Scientist: The target is a bacterial Pleckstrin homology domain-containing protein from Actinomycetes: MSTVTITADAIEVRLHAAEKAATLRGNLRVPRTAVSSVEVVEDALAATAGLRIGLGVPGHRKLGTWHSLHGKEFVDVRKGQSAVRIRLAGHQYDSLLLGVDDPQAIVRTLDA

The starting design is an 82-residue helical minibinder: HEDSEEKARLKAEIRRLMNELLEIAKKLGGEYVRNVKRFFYEAWYAAENGSPERLKKIIAILESVLKDLREFAEAAEKLRRQ

Predicted starting complex, target first:
Amino acid sequence: MSTVTITADAIEVRLHAAEKAATLRGNLRVPRTAVSSVEVVEDALAATAGLRIGLGVPGHRKLGTWHSLHGKEFVDVRKGQSAVRIRLAGHQYDSLLLGVDDPQAIVRTLDA
Amino acid sequence: HEDSEEKARLKAEIRRLMNELLEIAKKLGGEYVRNVKRFFYEAWYAAENGSPERLKKIIAILESVLKDLREFAEAAEKLRRQ
Repeated sequence: MSTVTITADAIEVRLHAAEKAATLRGNLRVPRTAVSSVEVVEDALAATAGLRIGLGVPGHRKLGTWHSLHGKEFVDVRKGQSAVRIRLAGHQYDSLLLGVDDPQAIVRTLDA
Repeated sequence: HEDSEEKARLKAEIRRLMNELLEIAKKLGGEYVRNVKRFFYEAWYAAENGSPERLKKIIAILESVLKDLREFAEAAEKLRRQ
């Protein structure tokens, strides 16, 4: 499971070695100034759309990059887990969809 | 008139990129072929109903998908040959 850390300057998404291999992505560091919006997503497994490039277990976890006609999203979510969708400007990903233990805390921190 | 010729050229490029994506998906197997085909139907519908500017955006999206999928397929090939 990736971990999400919010600092004064950035949002950091750290991946374990197996996750980096499964997604072909390194850790992500996104400047907080790139954040355009944040919202809680209750059923994150249902919230993705488009072409998946990555590995996963259908119905249990989605991990990787989703391409759609609306943009490119990095996804790491599990069944039964609430998530946040963080929309970005000026970044290679147009959004991040991340399963977290306390999505409301993330929203409060990024809205501040 | 000139927009019609430009749109025809852009649609041809979209078809070329879609075919290239499908060839990579065939190498990966499994659900990738079905998923790429589904993506094709969405992209083609948008292209038939879109302006030349929208078609240029679709091409940029397809080029991004192609880059990511090619890299993924190459890595998967390398792992299989270990």

Where do they meet?

Colleague: All structures and binding outcomes here are computed, not measured. Binder helices 2 and 3 cover the target's hydrophobic Leu51 and Ile53, on a strand, and Leu24 and Leu69, in loops. Binder Glu31 forms a salt bridge with target Arg52, and binder Asp68 with target Arg25 and Lys72.

Scientist: How do Ala46→Phe in helix 2, with Asp68→Leu and Ala75→Tyr in helix 3, alter recognition?

Colleague: Predicted recognition worsens sharply. No reliable pose emerges, so the cause is uncertain, but leucine cannot reproduce Asp68's salt bridges or its hydrogen bond to target His67. The start remains the parent, meaning the best design so far.

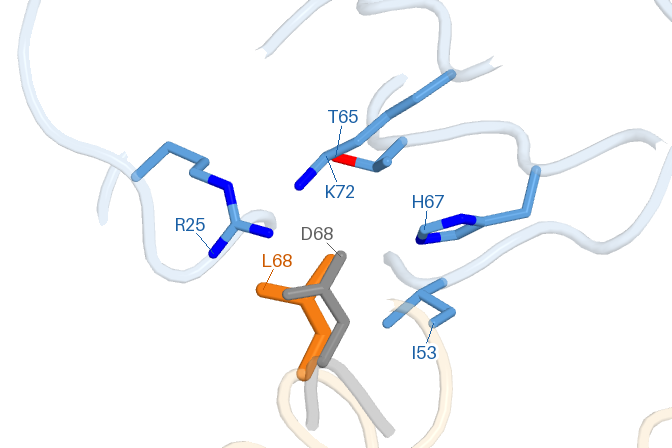
Asp68→Leu overlaid on the parent's pose near target Arg25, His67 and Lys72, with the old side chain gray, the new orange and target residues blue. Throughout, dashed lines are the polar contacts of just the one model drawn; some don't hold up in repeat predictions, and the text doesn't count them.

Scientist: Would Phe72→Tyr in helix 3 make it bind any differently?

Colleague: Yes, more strongly in the prediction, and this becomes the parent. Both rings rest against target Leu24, Ile53 and Gly54. The added hydroxyl may suit the nearby backbone, though the unchanged contacts don't establish that.

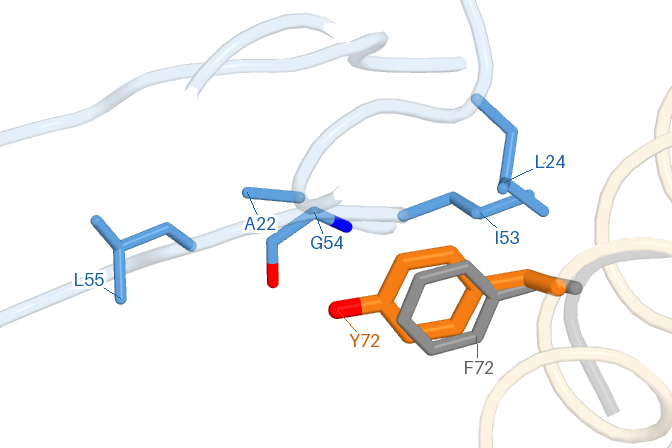
Phe72→Tyr beside target Ala22, Leu24, Ile53 and Gly54.

Scientist: Does a candidate with Tyr32→Glu and Phe39→His in helix 2, plus Ser64→Leu and Val65→Tyr in helix 3, hold on more tightly?

Colleague: Seemingly not; its predicted grip loosens greatly, leaving its placement uncertain. Losing Tyr32's hydrogen bond to the target Gly54 backbone, or Phe39's hydrophobic packing, could contribute.

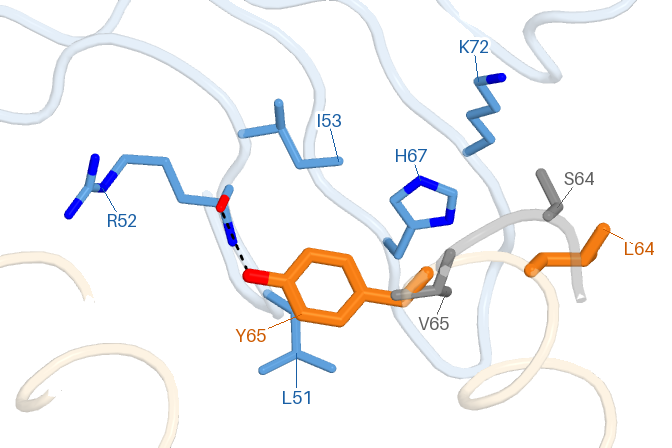
Val65→Tyr and Ser64→Leu near target Leu51, Ile53 and His67.

Scientist: How do Phe39→Ala and helix 3's Arg54→Glu and Leu69→Glu affect the thermodynamic favourability of binding?

Colleague: Computed favourability falls steeply. Ala39 keeps target Leu51 but loses target Ser68 and Leu69. Binder position 69 trades packing on target Ile53 for a salt bridge to target Arg25, and the binder shifts. The new charge pair apparently cannot replace the lost hydrophobic cover.

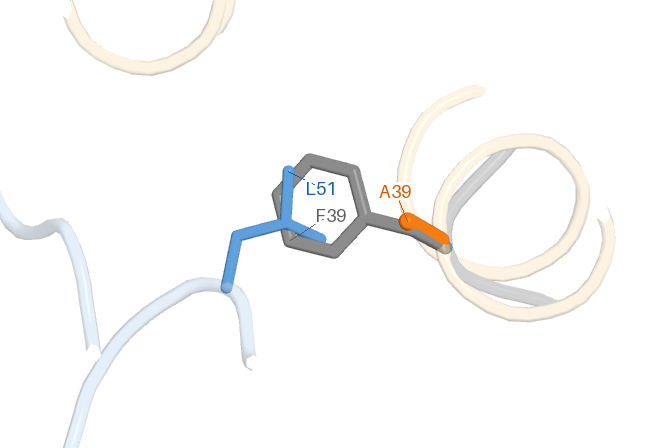
Phe39→Ala beside target Leu51, with the parent overlaid on the new pose.

Scientist: What happens to recognition with Leu21→Ile in helix 1, Glu31→Asp in the following loop, Tyr32→His and Ala75→Gly?

Colleague: It is predicted to improve, and all four edits carry forward. Asp31 keeps the bridge to target Arg52, and binder Tyr72 gains target Thr23. Yet His32 loses tyrosine's hydrogen bond and Gly75 only grazes target Leu24, so those earlier contacts seem dispensable. No single edit can take the credit.

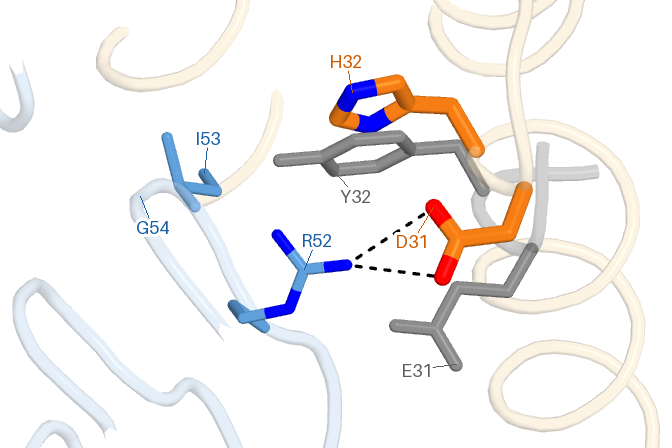
Tyr32→His and Glu31→Asp near target Arg52, Ile53 and Gly54.

Scientist: Would Phe39→His, with Glu71→Lys and Gly75→Arg in helix 3, change binding?

Colleague: Yes, it is modelled as far weaker. His39 and Arg75 hydrogen-bond to the target backbone at Gly50 and Leu24, respectively. However, position 39 lets go of target Ser68 and Leu69, and binder Asp68 loses target Arg25, which may outweigh those gains.

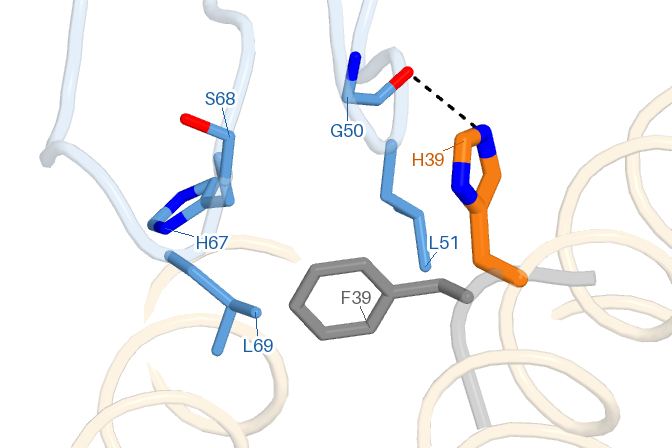
Phe39→His among target Gly50, Leu51, Ser68 and Leu69.

Scientist: Does Glu42→Gln in helix 2 tighten the hold?

Colleague: Seemingly not; the predicted grip stays similar, and the parent stands. Either side chain only brushes target Leu69, so this charge appears unimportant.

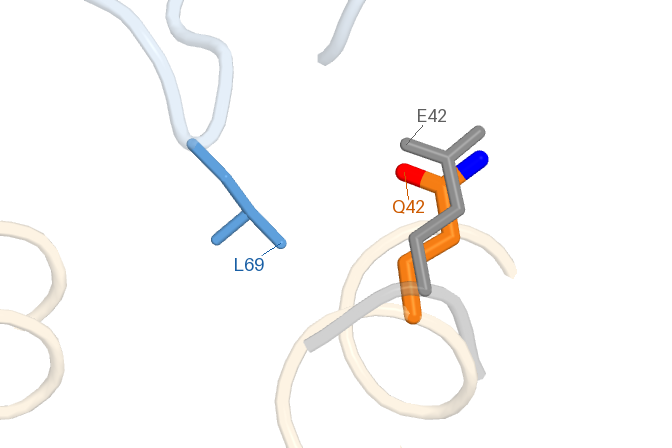
Glu42→Gln near target Leu69.

Scientist: How does favourability respond to Lys57→Arg, Val65→Gly and Ala76→Val, all in helix 3?

Colleague: It goes up in the prediction, making this the parent. Arg57 and Val76 make little or no contact, and Gly65 gives up valine's packing on target His67. Elsewhere, binder Ile21 reaches target Leu51, and binder Asn35 hydrogen-bonds to the backbone of target Gly50 and Arg52. Glycine usually destabilises helices, but here it may let the surfaces settle together, though its effect isn't isolated.

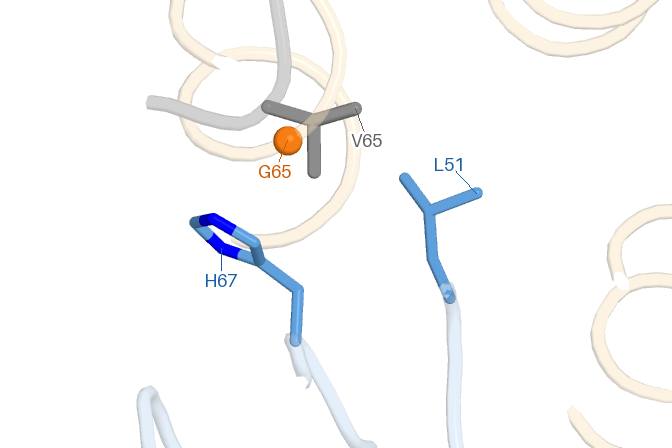
Val65→Gly near target Leu51 and His67.

Scientist: How do Asn35→Tyr in helix 2, with Ile61→Met and Ser64→Thr in helix 3, alter recognition?

Colleague: Modelled recognition becomes much worse. Tyr35 reaches target Gly56 and Pro58 but forfeits asparagine's bonds to the target backbone. Met61 and Thr64 meet target His67, while binder Val36 and Phe39 lose packing. The small amide plausibly fits this strand better than a ring.

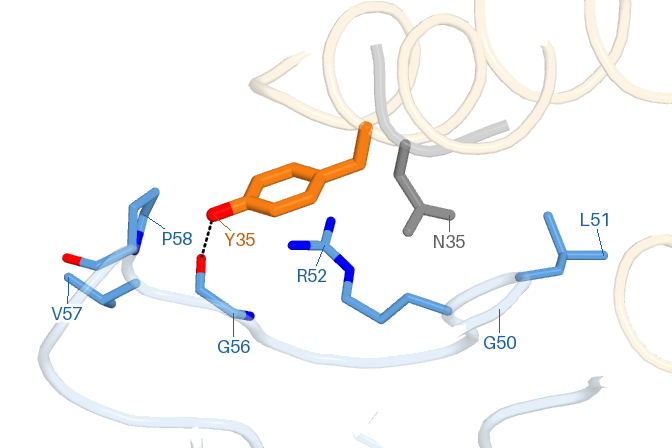
Asn35→Tyr near target Gly50, Arg52, Gly56 and Pro58.

Scientist: Would Leu62→Ala in helix 3 bind differently from the parent?

Colleague: Yes, more weakly, as computed. Neither residue keeps contact with the target, yet binder Asn35 loses its hydrogen bonds while binder His32 and Tyr72 gain others. Leu62 may support the helix arrangement that positions Asn35.

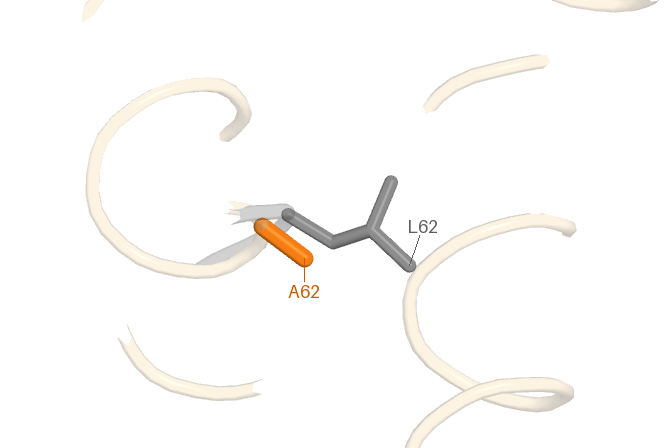
Leu62→Ala, with no target residue close enough to draw.

Scientist: Does the candidate with Asp31→Trp, His32→Ala, Val36→Asn and Tyr72→Phe hold tighter?

Colleague: Seemingly not; its modelled grip is far looser. Trp31 cannot form the salt bridge to target Arg52. Phe72 keeps only target Leu24, whereas the parent's Tyr72 packs broadly and hydrogen-bonds to the target Ala22 backbone. The binder repositions, and new backbone bonds from its Ala32 and Asn36 apparently don't compensate.

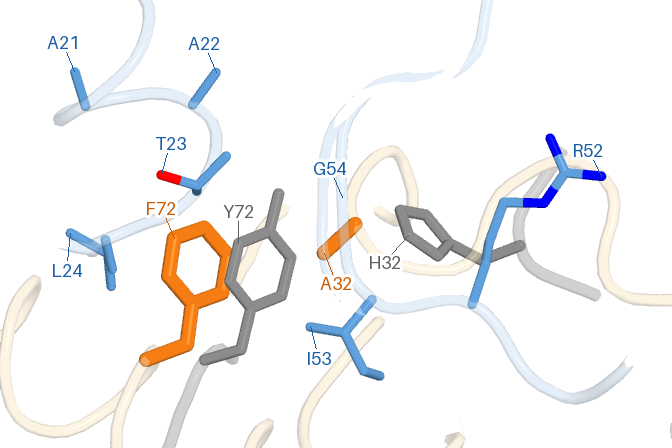
Tyr72→Phe and His32→Ala near target Ala22, Leu24, Arg52 and Gly54.

Scientist: How is favourability affected by Ser64→Ala?

Colleague: It is essentially unaffected in the prediction, so the parent stays. Both residues merely skim target His67, suggesting the hydroxyl adds little.

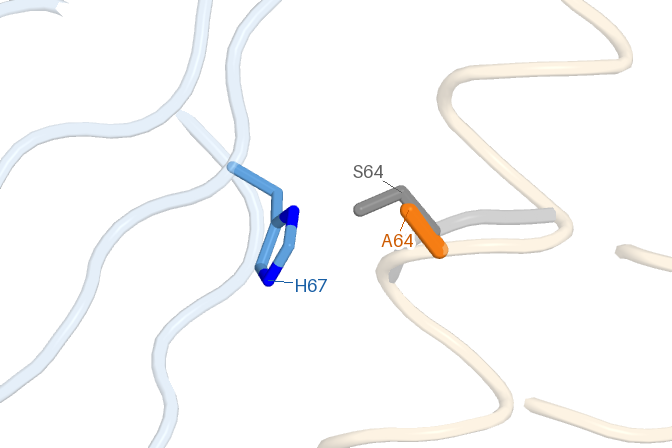
Ser64→Ala beside target His67.

Scientist: What do Arg34→Gln and Ala43→Lys in helix 2, plus Ser64→Leu, do to recognition?

Colleague: Predicted recognition worsens. Position 34 stays off the target. Lys43 and Leu64 lean on target Leu69 and His67, respectively, but binder Val36 loses target Leu51, and Phe39 loses target Ser68 and Leu69. Bulk at the rim may displace central packing.

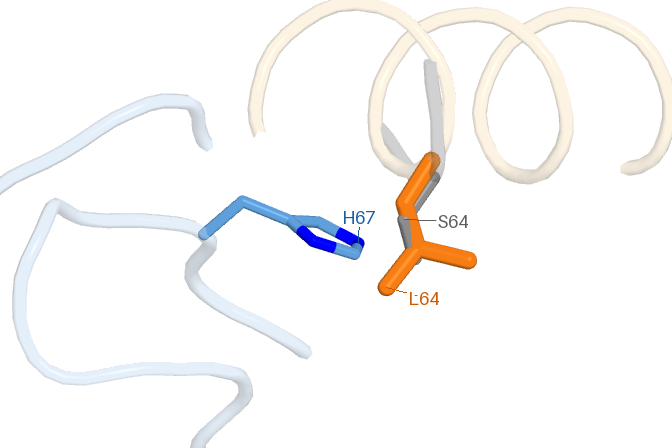
Ser64→Leu beside target His67.

Scientist: Would Glu42→Leu, Tyr72→Ala and, near the end of helix 3, Leu79→Met change binding?

Colleague: Yes, it is expected to be far weaker. Leu42 and Met79 make no lasting contact, and Ala72 retains only target Leu24. The pose moves and binder Asp31's salt bridge breaks. The missing ring is a likely, though unisolated, cause.

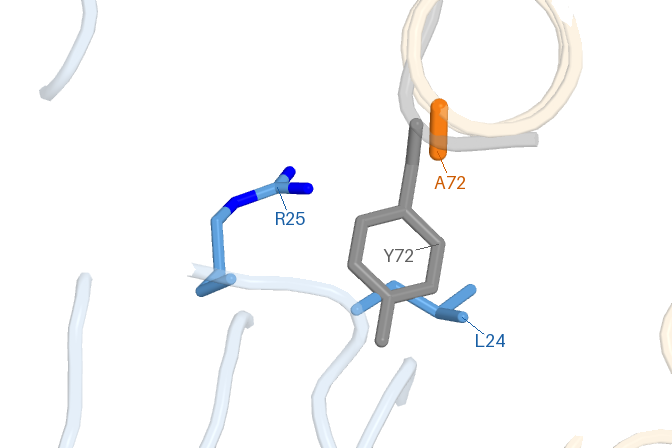
Tyr72→Ala near target Leu24 and Arg25, with the parent overlaid on the new pose.

Scientist: Do His32→Phe and Val36→Glu in helix 2, with Ile58→Met and Leu69→Met in helix 3, tighten the grip?

Colleague: Seemingly not; the computed grip loosens greatly. Glu36 hydrogen-bonds to the target Arg52 backbone, while binder Asn35 loses that bond. Placing charge against target Leu51 may be costly, as may Met69's slighter contact with target Ile53, despite new packing by Phe32 and Met58.

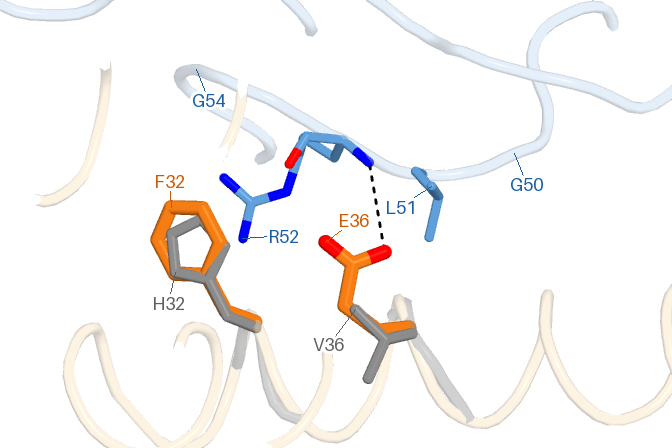
Val36→Glu and His32→Phe near target Leu51, Arg52 and Gly54.

Scientist: What does Ile24→Ala in helix 1 do to favourability?

Colleague: Predicted favourability is about the same, and the edit isn't kept. Neither side chain engages the target.

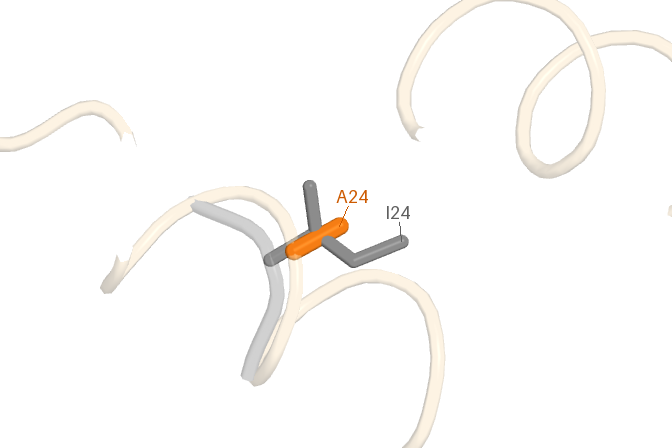
Ile24→Ala, with no target residue within drawing range.

Scientist: How do Asn49→Thr in helix 2, with Pro52→Val and Glu74→Asp in helix 3, alter recognition?

Colleague: Modelled recognition is essentially unchanged, so the parent remains. These positions lack persistent target contacts before and after.

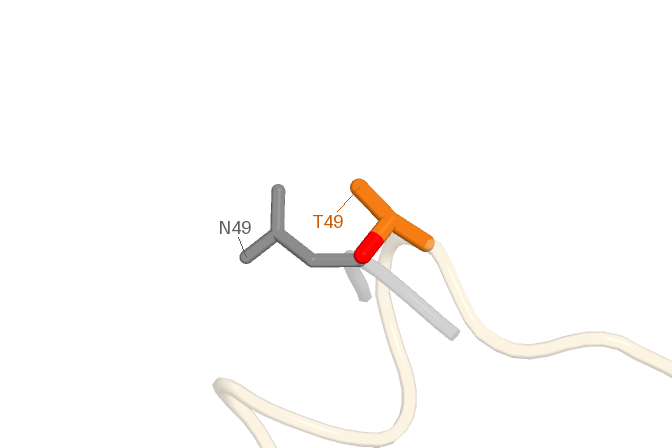
Asn49→Thr, with no target residue near enough to show.

Scientist: Would Phe39→Trp, Ala43→Leu, Ile58→Lys and Leu79→Phe make it bind differently?

Colleague: Yes, more weakly by prediction. Trp39 keeps target Gly50 and Leu51 but loses target Ser68 and Leu69. Binder Leu43 and Lys58 take up that leucine, while binder Ile21 and Val36 leave target Leu51. The extra bulk may spoil the fit.

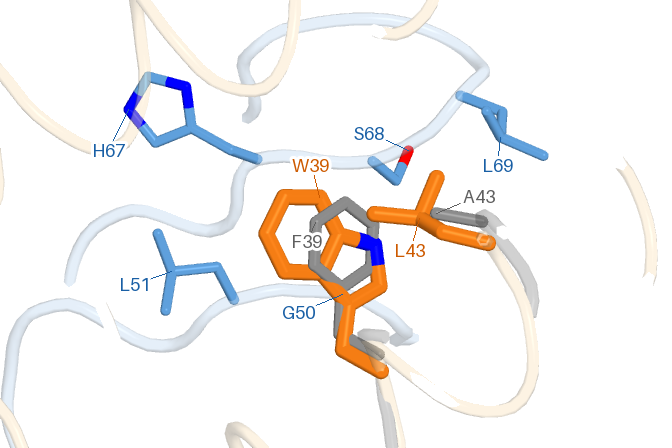
Phe39→Trp and Ala43→Leu near target Gly50, Leu51, Ser68 and Leu69.

Scientist: Which design is best overall?

Colleague: The one carrying Leu21→Ile, Glu31→Asp, Tyr32→His, Lys57→Arg, Val65→Gly, Phe72→Tyr, Ala75→Gly and Ala76→Val. It has a confidently modelled interface and is predicted to bind far better than the start: HEDSEEKARLKAEIRRLMNEILEIAKKLGGDHVRNVKRFFYEAWYAAENGSPERLKRIIAILESGLKDLREYAEGVEKLRRQ

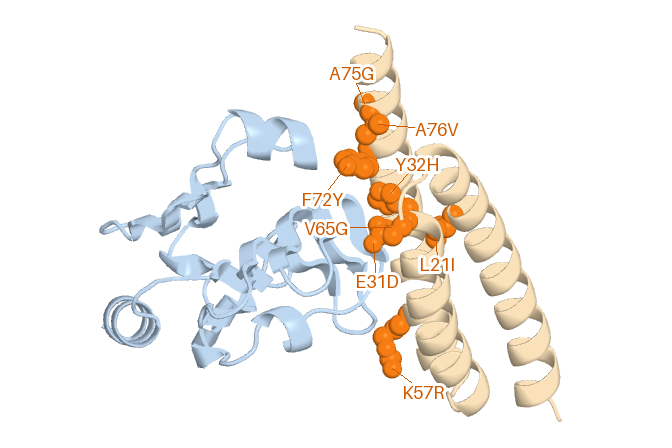
The final complex, with the target pale blue, the binder pale orange and side chains differing from the start as orange spheres.

Scientist: So what does this target want from a binder?

Colleague: The predictions favour closely fitted hydrophobic packing. Binder Ile21, Val36 and Phe39 gather around target Leu51, binder Phe39 and Ile61 cover target Ser68 and Leu69, and binder Leu69 and Tyr72 meet target Ile53. Tyrosine at 72, offering both a ring and a hydroxyl, is the only gain traced to one edit.

Around that packing, they favour short polar side chains: Asp31 for target Arg52, Asn35 for the backbone of target Gly50 and Arg52, and Asp68 for target His67 and Lys72. Glycine is accommodated at binder positions 65 and 75.

They disfavour trimming binder Leu62, although it lies off the interface. Judging from combined edits only, they also disfavour replacing Phe39, removing the ring at 72, putting charge at 36 or 69, and adding bulk at 43 or 64. New contacts seldom pay in these predictions when they displace the central ones.